Side-chain edits in a minibinder against a Mesorhizobium DUF2283 protein

A phenylalanine in a loop near the target's C terminus was the landmark of this site, with side chains from a helix and two strands of the starting binder gathered around it. The target was a DUF2283 domain-containing protein from an unclassified Mesorhizobium, possibly one domain of it, and the binder had 93 residues.

Target sequence: MSFEHLGRHYAIYMQSDVHRDGMALELMDETNHPHTLVLEVFYSDADGTLTLTAHREAVPLELVEMAASQARIRLPPADNRFGLSTG

Starting binder: MKIKIIKGEAGNEYFEELLSDPGFKEILEEVVEAVFPEEEDGILELYAVRSENNPNKFIVILRDINDPDKVARFLYDKKTGKVKPFYPREKIQ

Predicted complex (target, then binder):
Amino acid sequence: MSFEHLGRHYAIYMQSDVHRDGMALELMDETNHPHTLVLEVFYSDADGTLTLTAHREAVPLELVEMAASQARIRLPPADNRFGLSTG
Amino acid sequence: MKIKIIKGEAGNEYFEELLSDPGFKEILEEVVEAVFPEEEDGILELYAVRSENNPNKFIVILRDINDPDKVARFLYDKKTGKVKPFYPREKIQ
């Protein structure tokens, strides 16, 4: 998922985090290289909480709303015990 | 059911440890049935990496050699016998 906001280009990524026992959704600023992390939403396997961390000051609220809404839709992923992929 | 589990070419130092673990063998039977629900023959390559910070935890990848899109990726906890899915970093759609 990629989008533009106020002249900047963003993309959203998702991944497991083995060290924290959970999953992260990352909103990246890809306007320039290197790509930089703006927001992280972390889902904890331990207690099922979602927490947001800002990695940049003065983050536009539209980005916070986008990251939060996508995190609620996608974290945790639907039950797929073995992480099966079939194409 | 004739599903063979083989080593990949690298990153397989835990192959024998996992295949001799009764908890893992039970999980493997379930994975095989999920990947090959109607197939009687097949070959899965097993790749495993142990977590540096969690020595009882393994990232396990099982891939069909004949269909690279058929893959299972999960975390196996040797201490508890529990499994949960492992998702590599990907751009959401």

All structures and binding effects were predicted, not measured, and may be mistaken. Each step applied edits to the running best and was compared with it. Edits always refer to the binder.

1. Val35Asn + Phe74Ser + Pro85Thr + Lys91Arg made the modelled interaction much weaker. Binder Phe74 had rested against target Phe82, and the small, polar serine made no lasting contact. Backbone hydrogen bonds from binder Val71 and Arg73 to target Ser85 and Phe82 also disappeared. Asn35 and Thr85 found hydrogen bonds to the target backbone, and Arg91 formed a salt bridge with target Glu30, but these probably could not offset the loosened hold on the Phe82 loop.

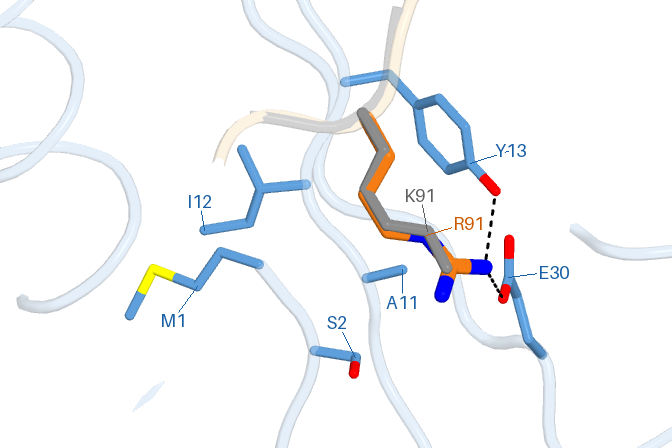
Lys91Arg near target Met1, Tyr13 and Glu30, with the old side chain in gray, the new one in orange and target residues in blue. Throughout, dashed lines are the polar contacts of just the one model drawn; some don't hold up in repeat predictions, and the text doesn't count them.

2. Asp69Asn + Leu75Val + Glu90Gln + Ile92Val gave a design expected to be a stronger binder. In the binder's tail, Val92 kept its backbone bonds to target Met1 and Ile12 and traded contact with target Gln70 for Tyr13 and Met14, suggesting a better fit. Asn69 added a backbone bond to target Thr86, while Val75 and Gln90 preserved their predecessors' contacts. Two negative charges were also removed, so the credit could not be assigned. All four edits entered the running best.

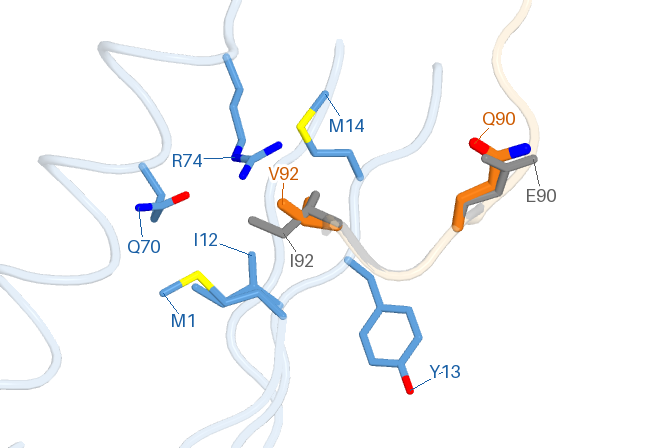
Ile92Val and Glu90Gln beside target Met1, Ile12, Tyr13, Met14 and Arg74.

3. Asn53Phe + Tyr87Trp + Arg89Thr + Gln93Ile scored below the running best. Phe53 could not repeat the asparagine's hydrogen bond to target His19, and the short, neutral Thr89 gave up the salt bridge to target Glu26. Trp87 reached additional target residues and Ile93 settled against target Phe3 and Ile12, but binder Val92 lost target Met1. The added nonpolar contact apparently did not repay these losses.

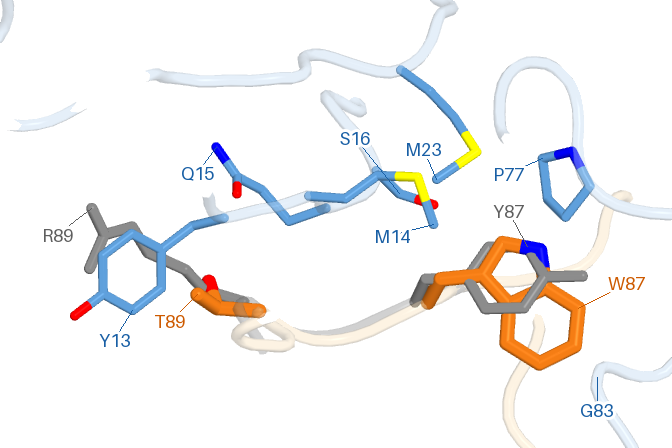
Tyr87Trp and Arg89Thr among target Tyr13, Gln15, Ser16, Met23 and Pro77.

4. With Lys57Arg + Pro85Thr + Tyr87Leu + Arg89Met, the modelled interaction became far weaker. The binder could not be placed reliably, so the new contacts were unknown. The replaced residues had supplied salt bridges to target Asp21 and Glu26 and had lain against target Asn80, Arg81, Met23 and Pro77, so several supports were disturbed together.

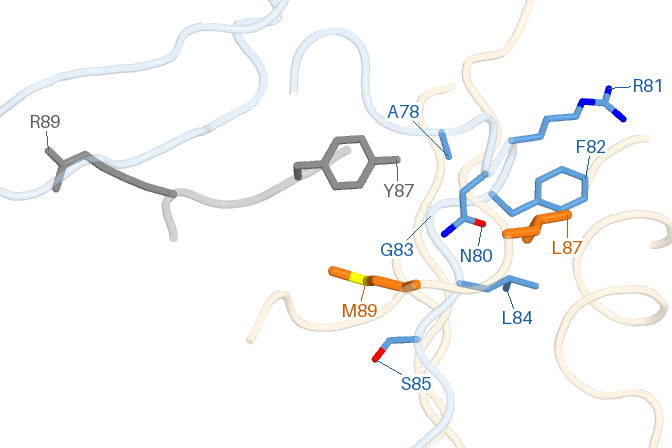
Tyr87Leu and Arg89Met, overlaid on the earlier design's pose, with target Ala78 and Asn80 to Ser85.

5. Ser51Val + Asn54Leu strengthened the modelled interaction. In this binder loop, Ser51 had only grazed target Val18, and Asn54 had hydrogen-bonded to its backbone. Both new side chains lay against target Val18 and His19, and the backbone of binder Glu52 gained a bond to His19. Binder Lys57 and Ile59 drew away from Val18, but the new aliphatic pair plausibly covered this nonpolar spot better. Both edits joined the running best.

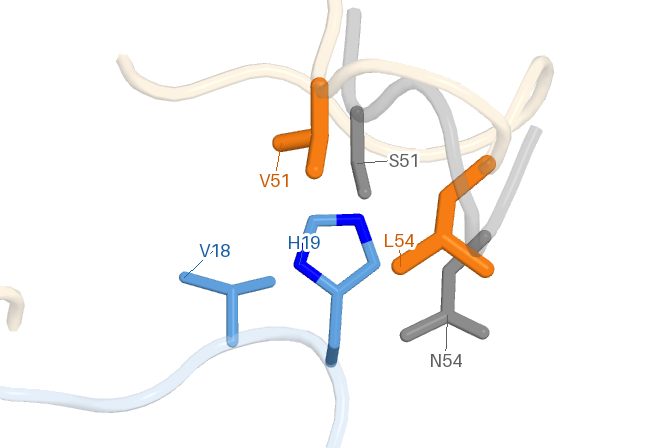
Asn54Leu and Ser51Val next to target Val18 and His19.

6. Lys91Arg + Val92Glu scored far below the running best. Salt bridges formed from Arg91 to target Glu30 and from Glu92 to target Arg74, yet position 92 lost its side-chain contact with target Met1 and Tyr13. Placing a carboxylate beside target Ile12 and Met14 probably cost more, in stripping away its water, than the charge pairs returned.

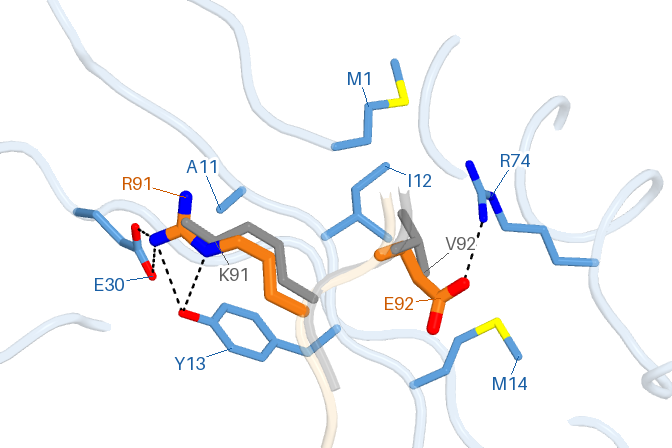
Val92Glu and Lys91Arg with target Ile12, Tyr13, Met14, Glu30 and Arg74.

7. Asn66Ser + Arg73His left the modelled interaction essentially unchanged. Position 66 had no persistent target contact before or after. Position 73, on a binder strand, held target Phe82 and Gly83 through backbone bonds, which histidine kept, so the arginine side chain seemed dispensable. Neither edit was retained.

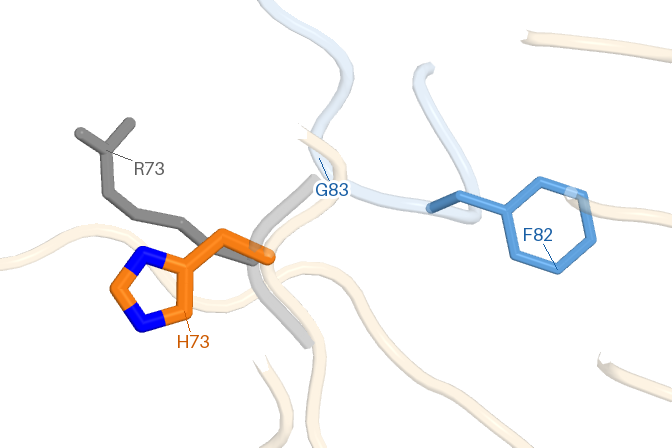
Arg73His alongside target Phe82 and Gly83.

8. Glu30Asp + Val51Leu + Val71Ala + Gln93Met was expected to be a weaker binder. Binder Asp30 still paired with target Arg81, Leu51 still met target Val18 and His19, and Ala71 kept the backbone bond to target Ser85. The clear loss was the bond from the terminal residue's backbone to target Arg74. Otherwise the contacts explained little.

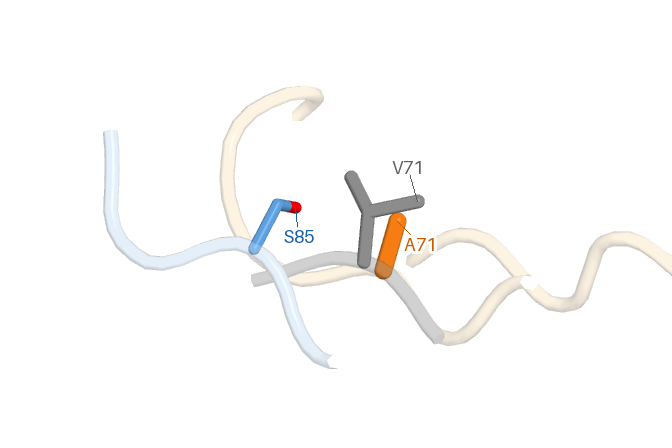
Val71Ala opposite target Ser85.

9. Phe74His + Val92Trp weakened the modelled interaction sharply. The more polar His74 hardly reached target Phe82, and binder Glu30 and Val31 came away from that ring too, with loss of the salt bridge to target Arg81. Trp92 kept its backbone bonds but no longer nestled against target Met1, Ile12 or Tyr13. Two separate nonpolar patches had suffered, and either could have driven the result.

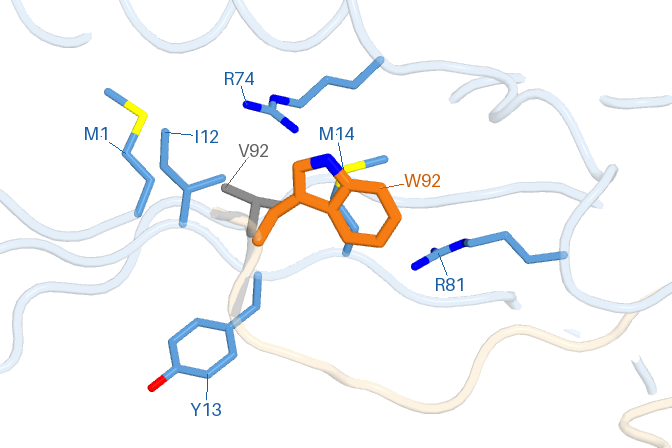
Val92Trp with target Met1, Ile12, Tyr13, Met14 and Arg74.

10. Val71Asn + Val75Ala + Lys84Arg + Pro85Val scored far below the running best. No dependable arrangement of the complex emerged. Previously, binder Val71 had bonded to the backbone of target Ser85, Val75 had touched target Val18, Lys84 had bridged target Asp21 and Asp45, and Pro85 had lain against target Asn80 and Arg81. This was another large setback involving the proline, though the edits could not be separated.

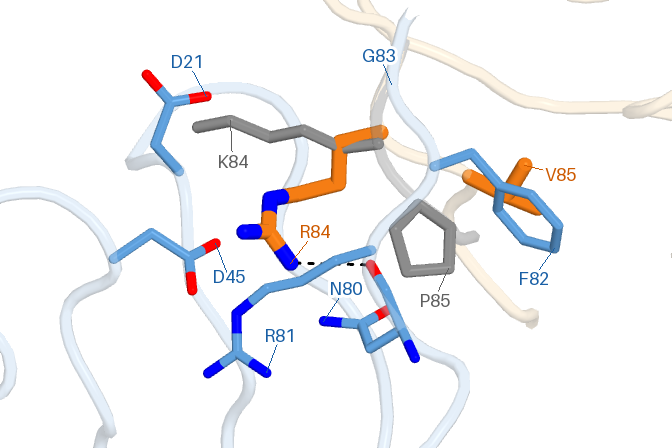
Lys84Arg and Pro85Val with target Asp21, Asp45, Asn80 and Arg81.

11. After Leu54Glu + Arg73Glu, the modelled interaction was weaker. Glu54 left target Val18 and only brushed His19, and binder Val75 also lost Val18. Glu73 maintained both backbone bonds to the Phe82 loop of the target. Uncovering Val18 was the likelier cause, although the charge reversal at position 73 may have contributed.

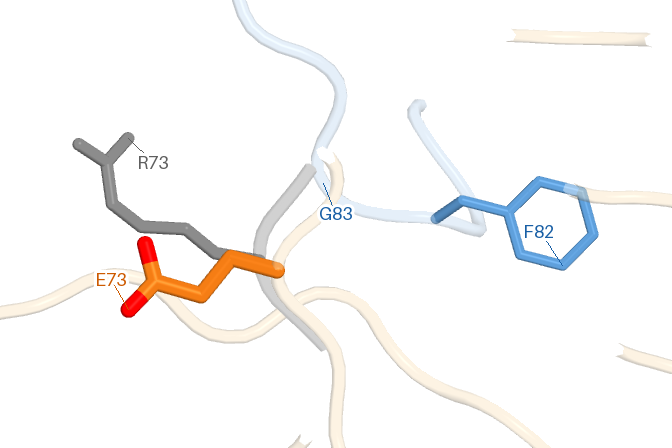
Arg73Glu beside target Phe82 and Gly83.

12. Tyr87Trp + Arg89Glu gave a design expected to be a weaker binder. Trp87 preserved the tyrosine's contacts and extended to target Asn80 and Gly83. Glu89 still lay along target Tyr13 and Gln15, but put a negative charge near target Glu26, where arginine had made a salt bridge. Repulsion was a reasonable explanation, though tryptophan was never tested with Arg89 intact.

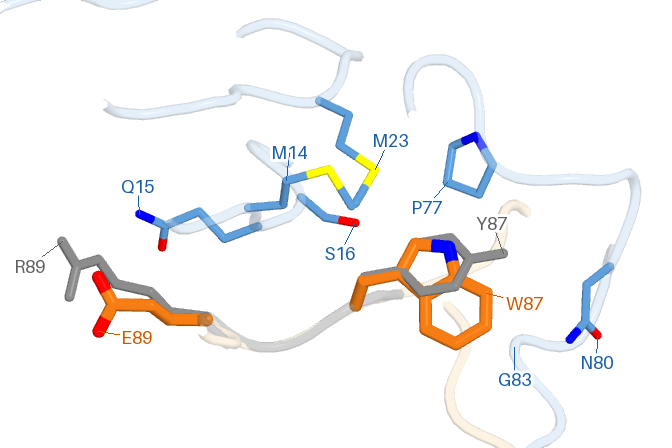
Tyr87Trp and Arg89Glu near target Gln15, Ser16, Met23, Pro77 and Asn80.

13. Ala34Ser + Leu54Tyr + Ala72Thr + Gln93His scored below the running best. Tyr54 hydrogen-bonded to the backbone of target His19 but, like glutamate before it, gave up target Val18, as did binder Val75. Thr72 gained contact with target Phe82 and Leu84, while Ser34 and His93 changed little. The pattern again suggested that leucine suited position 54 because it covered Val18.

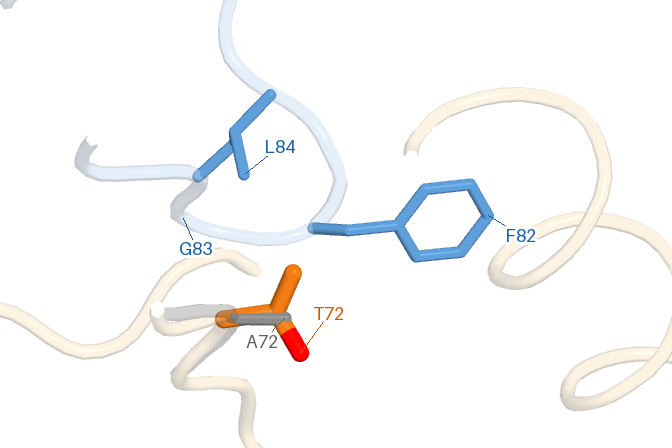
Ala72Thr facing target Phe82, Gly83 and Leu84.

14. Glu30Leu + Tyr87Met made the modelled interaction much weaker. Binder Glu30, on a helix, had paired with target Arg81 and leaned on Phe82, whereas leucine held neither. Met87 kept the bonds to target Ser16 but shifted from Pro77 toward Met14 and Gln15. Losing both the charge pair and the ring against Pro77 probably loosened the hold on the target's C-terminal stretch, where binder Val71 also lost its bond to Ser85.

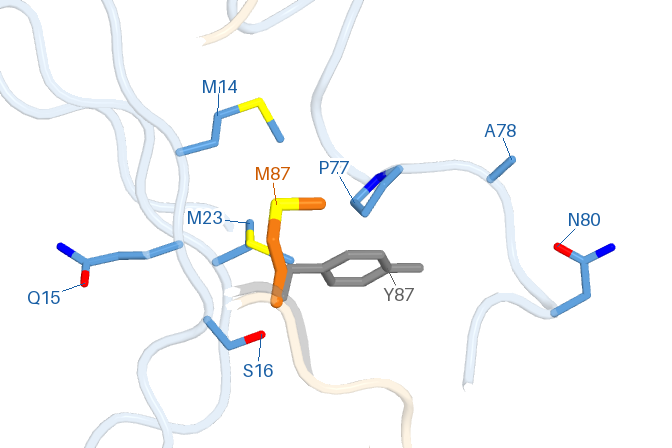
Tyr87Met among target Met14, Gln15, Ser16, Met23 and Pro77.

15. The design carrying Val31Ala + Arg73Tyr was expected to be a weaker binder. Ala31 still touched target Phe82, though with less nonpolar surface to offer. Tyr73 kept the backbone bond to Phe82 but lost the one to target Gly83. Since histidine had been tolerated there, the smaller helix residue or the shifted strand pairing seemed more relevant than the missing charge.

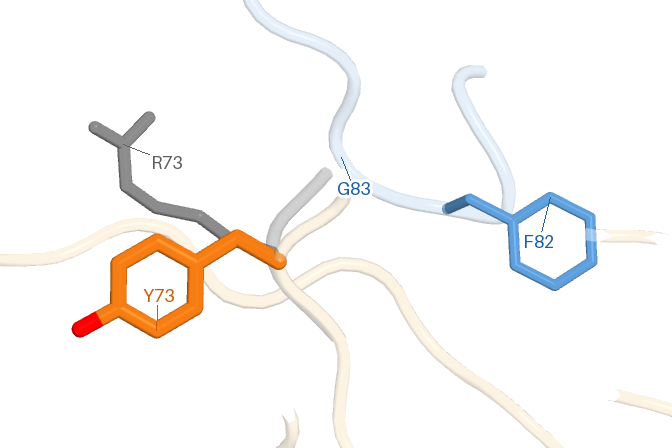
Arg73Tyr next to target Phe82 and Gly83.

16. Lys57Arg + Pro85Trp scored below the running best. Arg57 retained the salt bridge to target Asp21 and added a bond to the backbone of target Val18. Trp85 engaged target Asp79 and Asn80 but left Arg81. Binder Val83 lost Arg81 as well, and binder Arg73 and Leu54 lost target Gly83 and Val18, respectively. The compact proline may have seated the target loop better than the bulky indole.

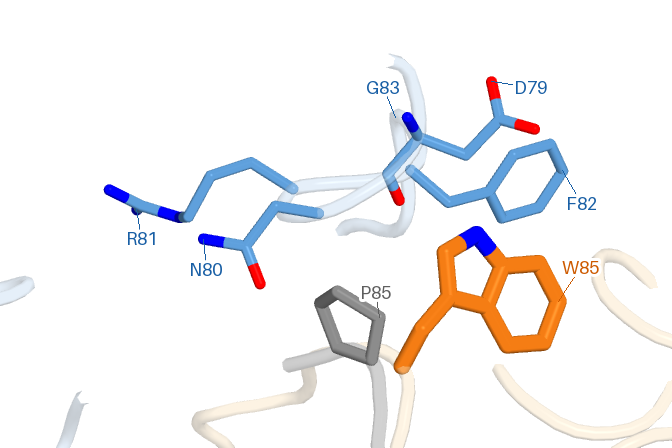
Pro85Trp along target Asp79, Asn80 and Arg81.

17. With Val51Ser + Val92Trp, the modelled interaction weakened greatly. Serine, the starting residue, scarcely met target Val18 and lost His19. Trp92 behaved as in step 9, touching target Met14 and Arg74 while its side chain abandoned Met1, Ile12 and Tyr13. The repeat suggested that the indole was too large for this recess, although Ser51 could share the blame.

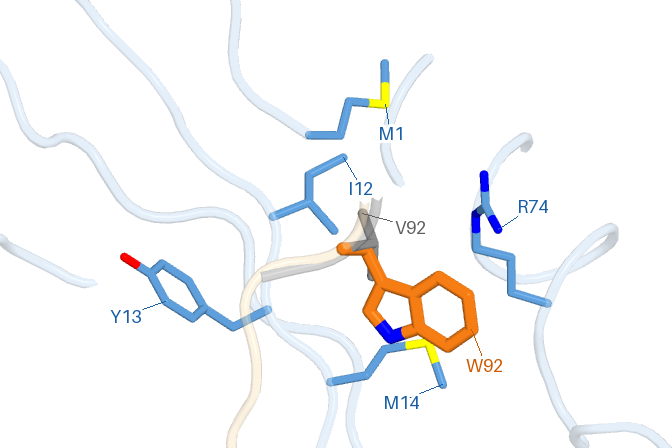
Val92Trp beside target Met1, Ile12, Tyr13, Met14 and Arg74.

18. Val31Ala + Glu52Pro + Arg73Tyr + Val92Ile produced a weaker modelled interaction. Pro52 preserved the backbone bond to target His19. Ile92 returned to its starting contacts, touching target Gln70 instead of Tyr13 and Met14, and Tyr73 again lacked the bond to target Gly83. The edits at positions 31 and 73 had already scored lower in step 15, so this was no clean comparison of isoleucine with valine.

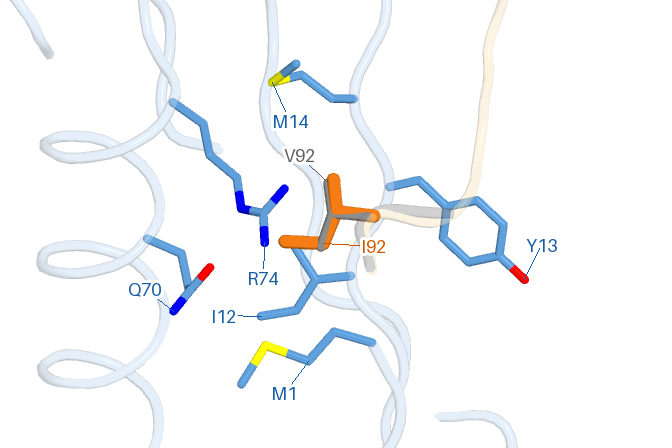
Val92Ile with target Ile12, Tyr13, Met14, Gln70 and Arg74.

19. Val71Ile + Pro85Val was expected to be a far weaker binder. Its position on the target was too uncertain for contacts to be read. Val71Ile added only one carbon at a position that bonded through its backbone, whereas Pro85Val removed a ring that restricts the chain beside target Asn80 and Arg81. The proline was the stronger suspect, since every design without it had scored lower, but it was never changed alone.

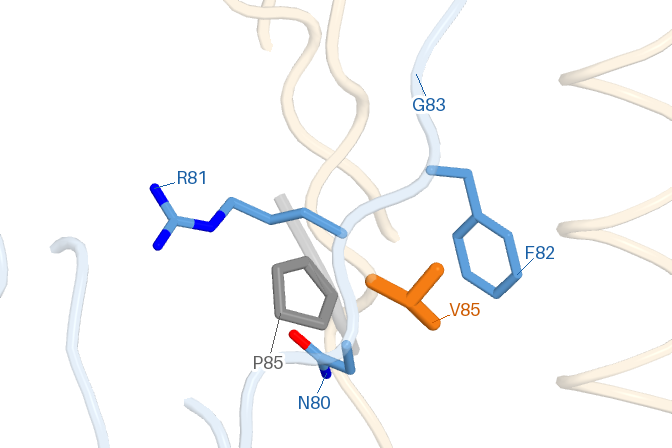
Pro85Val near target Asn80, Arg81, Phe82 and Gly83.

The overall best was the design from step 5, carrying Ser51Val + Asn54Leu + Asp69Asn + Leu75Val + Glu90Gln + Ile92Val. It was expected to be a much stronger binder than the starting design, and its interface was modelled with confidence.

Final binder: MKIKIIKGEAGNEYFEELLSDPGFKEILEEVVEAVFPEEEDGILELYAVRVENLPNKFIVILRDINDPNKVARFVYDKKTGKVKPFYPRQKVQ

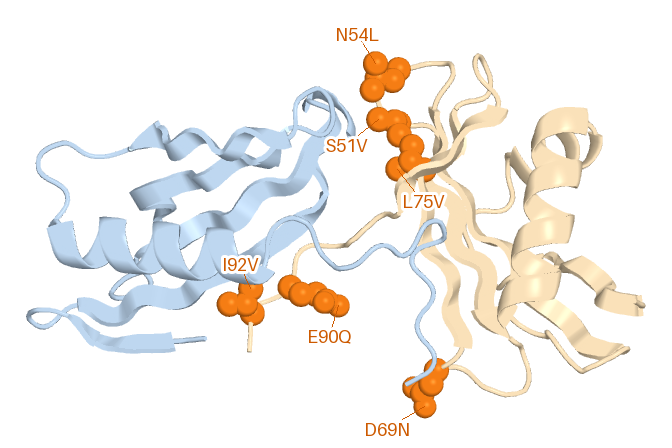
The whole final complex, with the target in pale blue, the binder in pale orange and side chains that differ from the start as orange spheres.

Because edits always came in groups, the preferences at single positions remained inferences. The predictions favored three nonpolar anchors. Target Phe82 was best enclosed by an aromatic Phe74 with Val31 and Val83 of the binder. Target Val18 and His19 were best covered by aliphatic Val51 and Leu54, with Val75 and Phe86 also meeting Val18. The recess lined by target Met1, Ile12, Tyr13, Met14 and Arg74 suited a small branched side chain at binder position 92, preferably valine.

Between these anchors, the predictions favored binder Pro85 against target Asn80 and Arg81, and Tyr87 against target Met23 and Pro77. They also favored complementary charges: binder Glu30 for target Arg81, Lys57 and Lys84 for target Asp21 and Asp45, and Arg89 for target Glu26. Backbone bonds from binder positions 69, 71, 73, 87, 90 and 92 ran along the target's C-terminal loop and N-terminal strand.

The predictions disfavored polar replacements at binder positions 51, 54 and 74, a charged or bulky residue at 92, an acid at 89, and loss of Pro85. New salt bridges and hydrogen bonds did not rescue designs that had given up close nonpolar packing.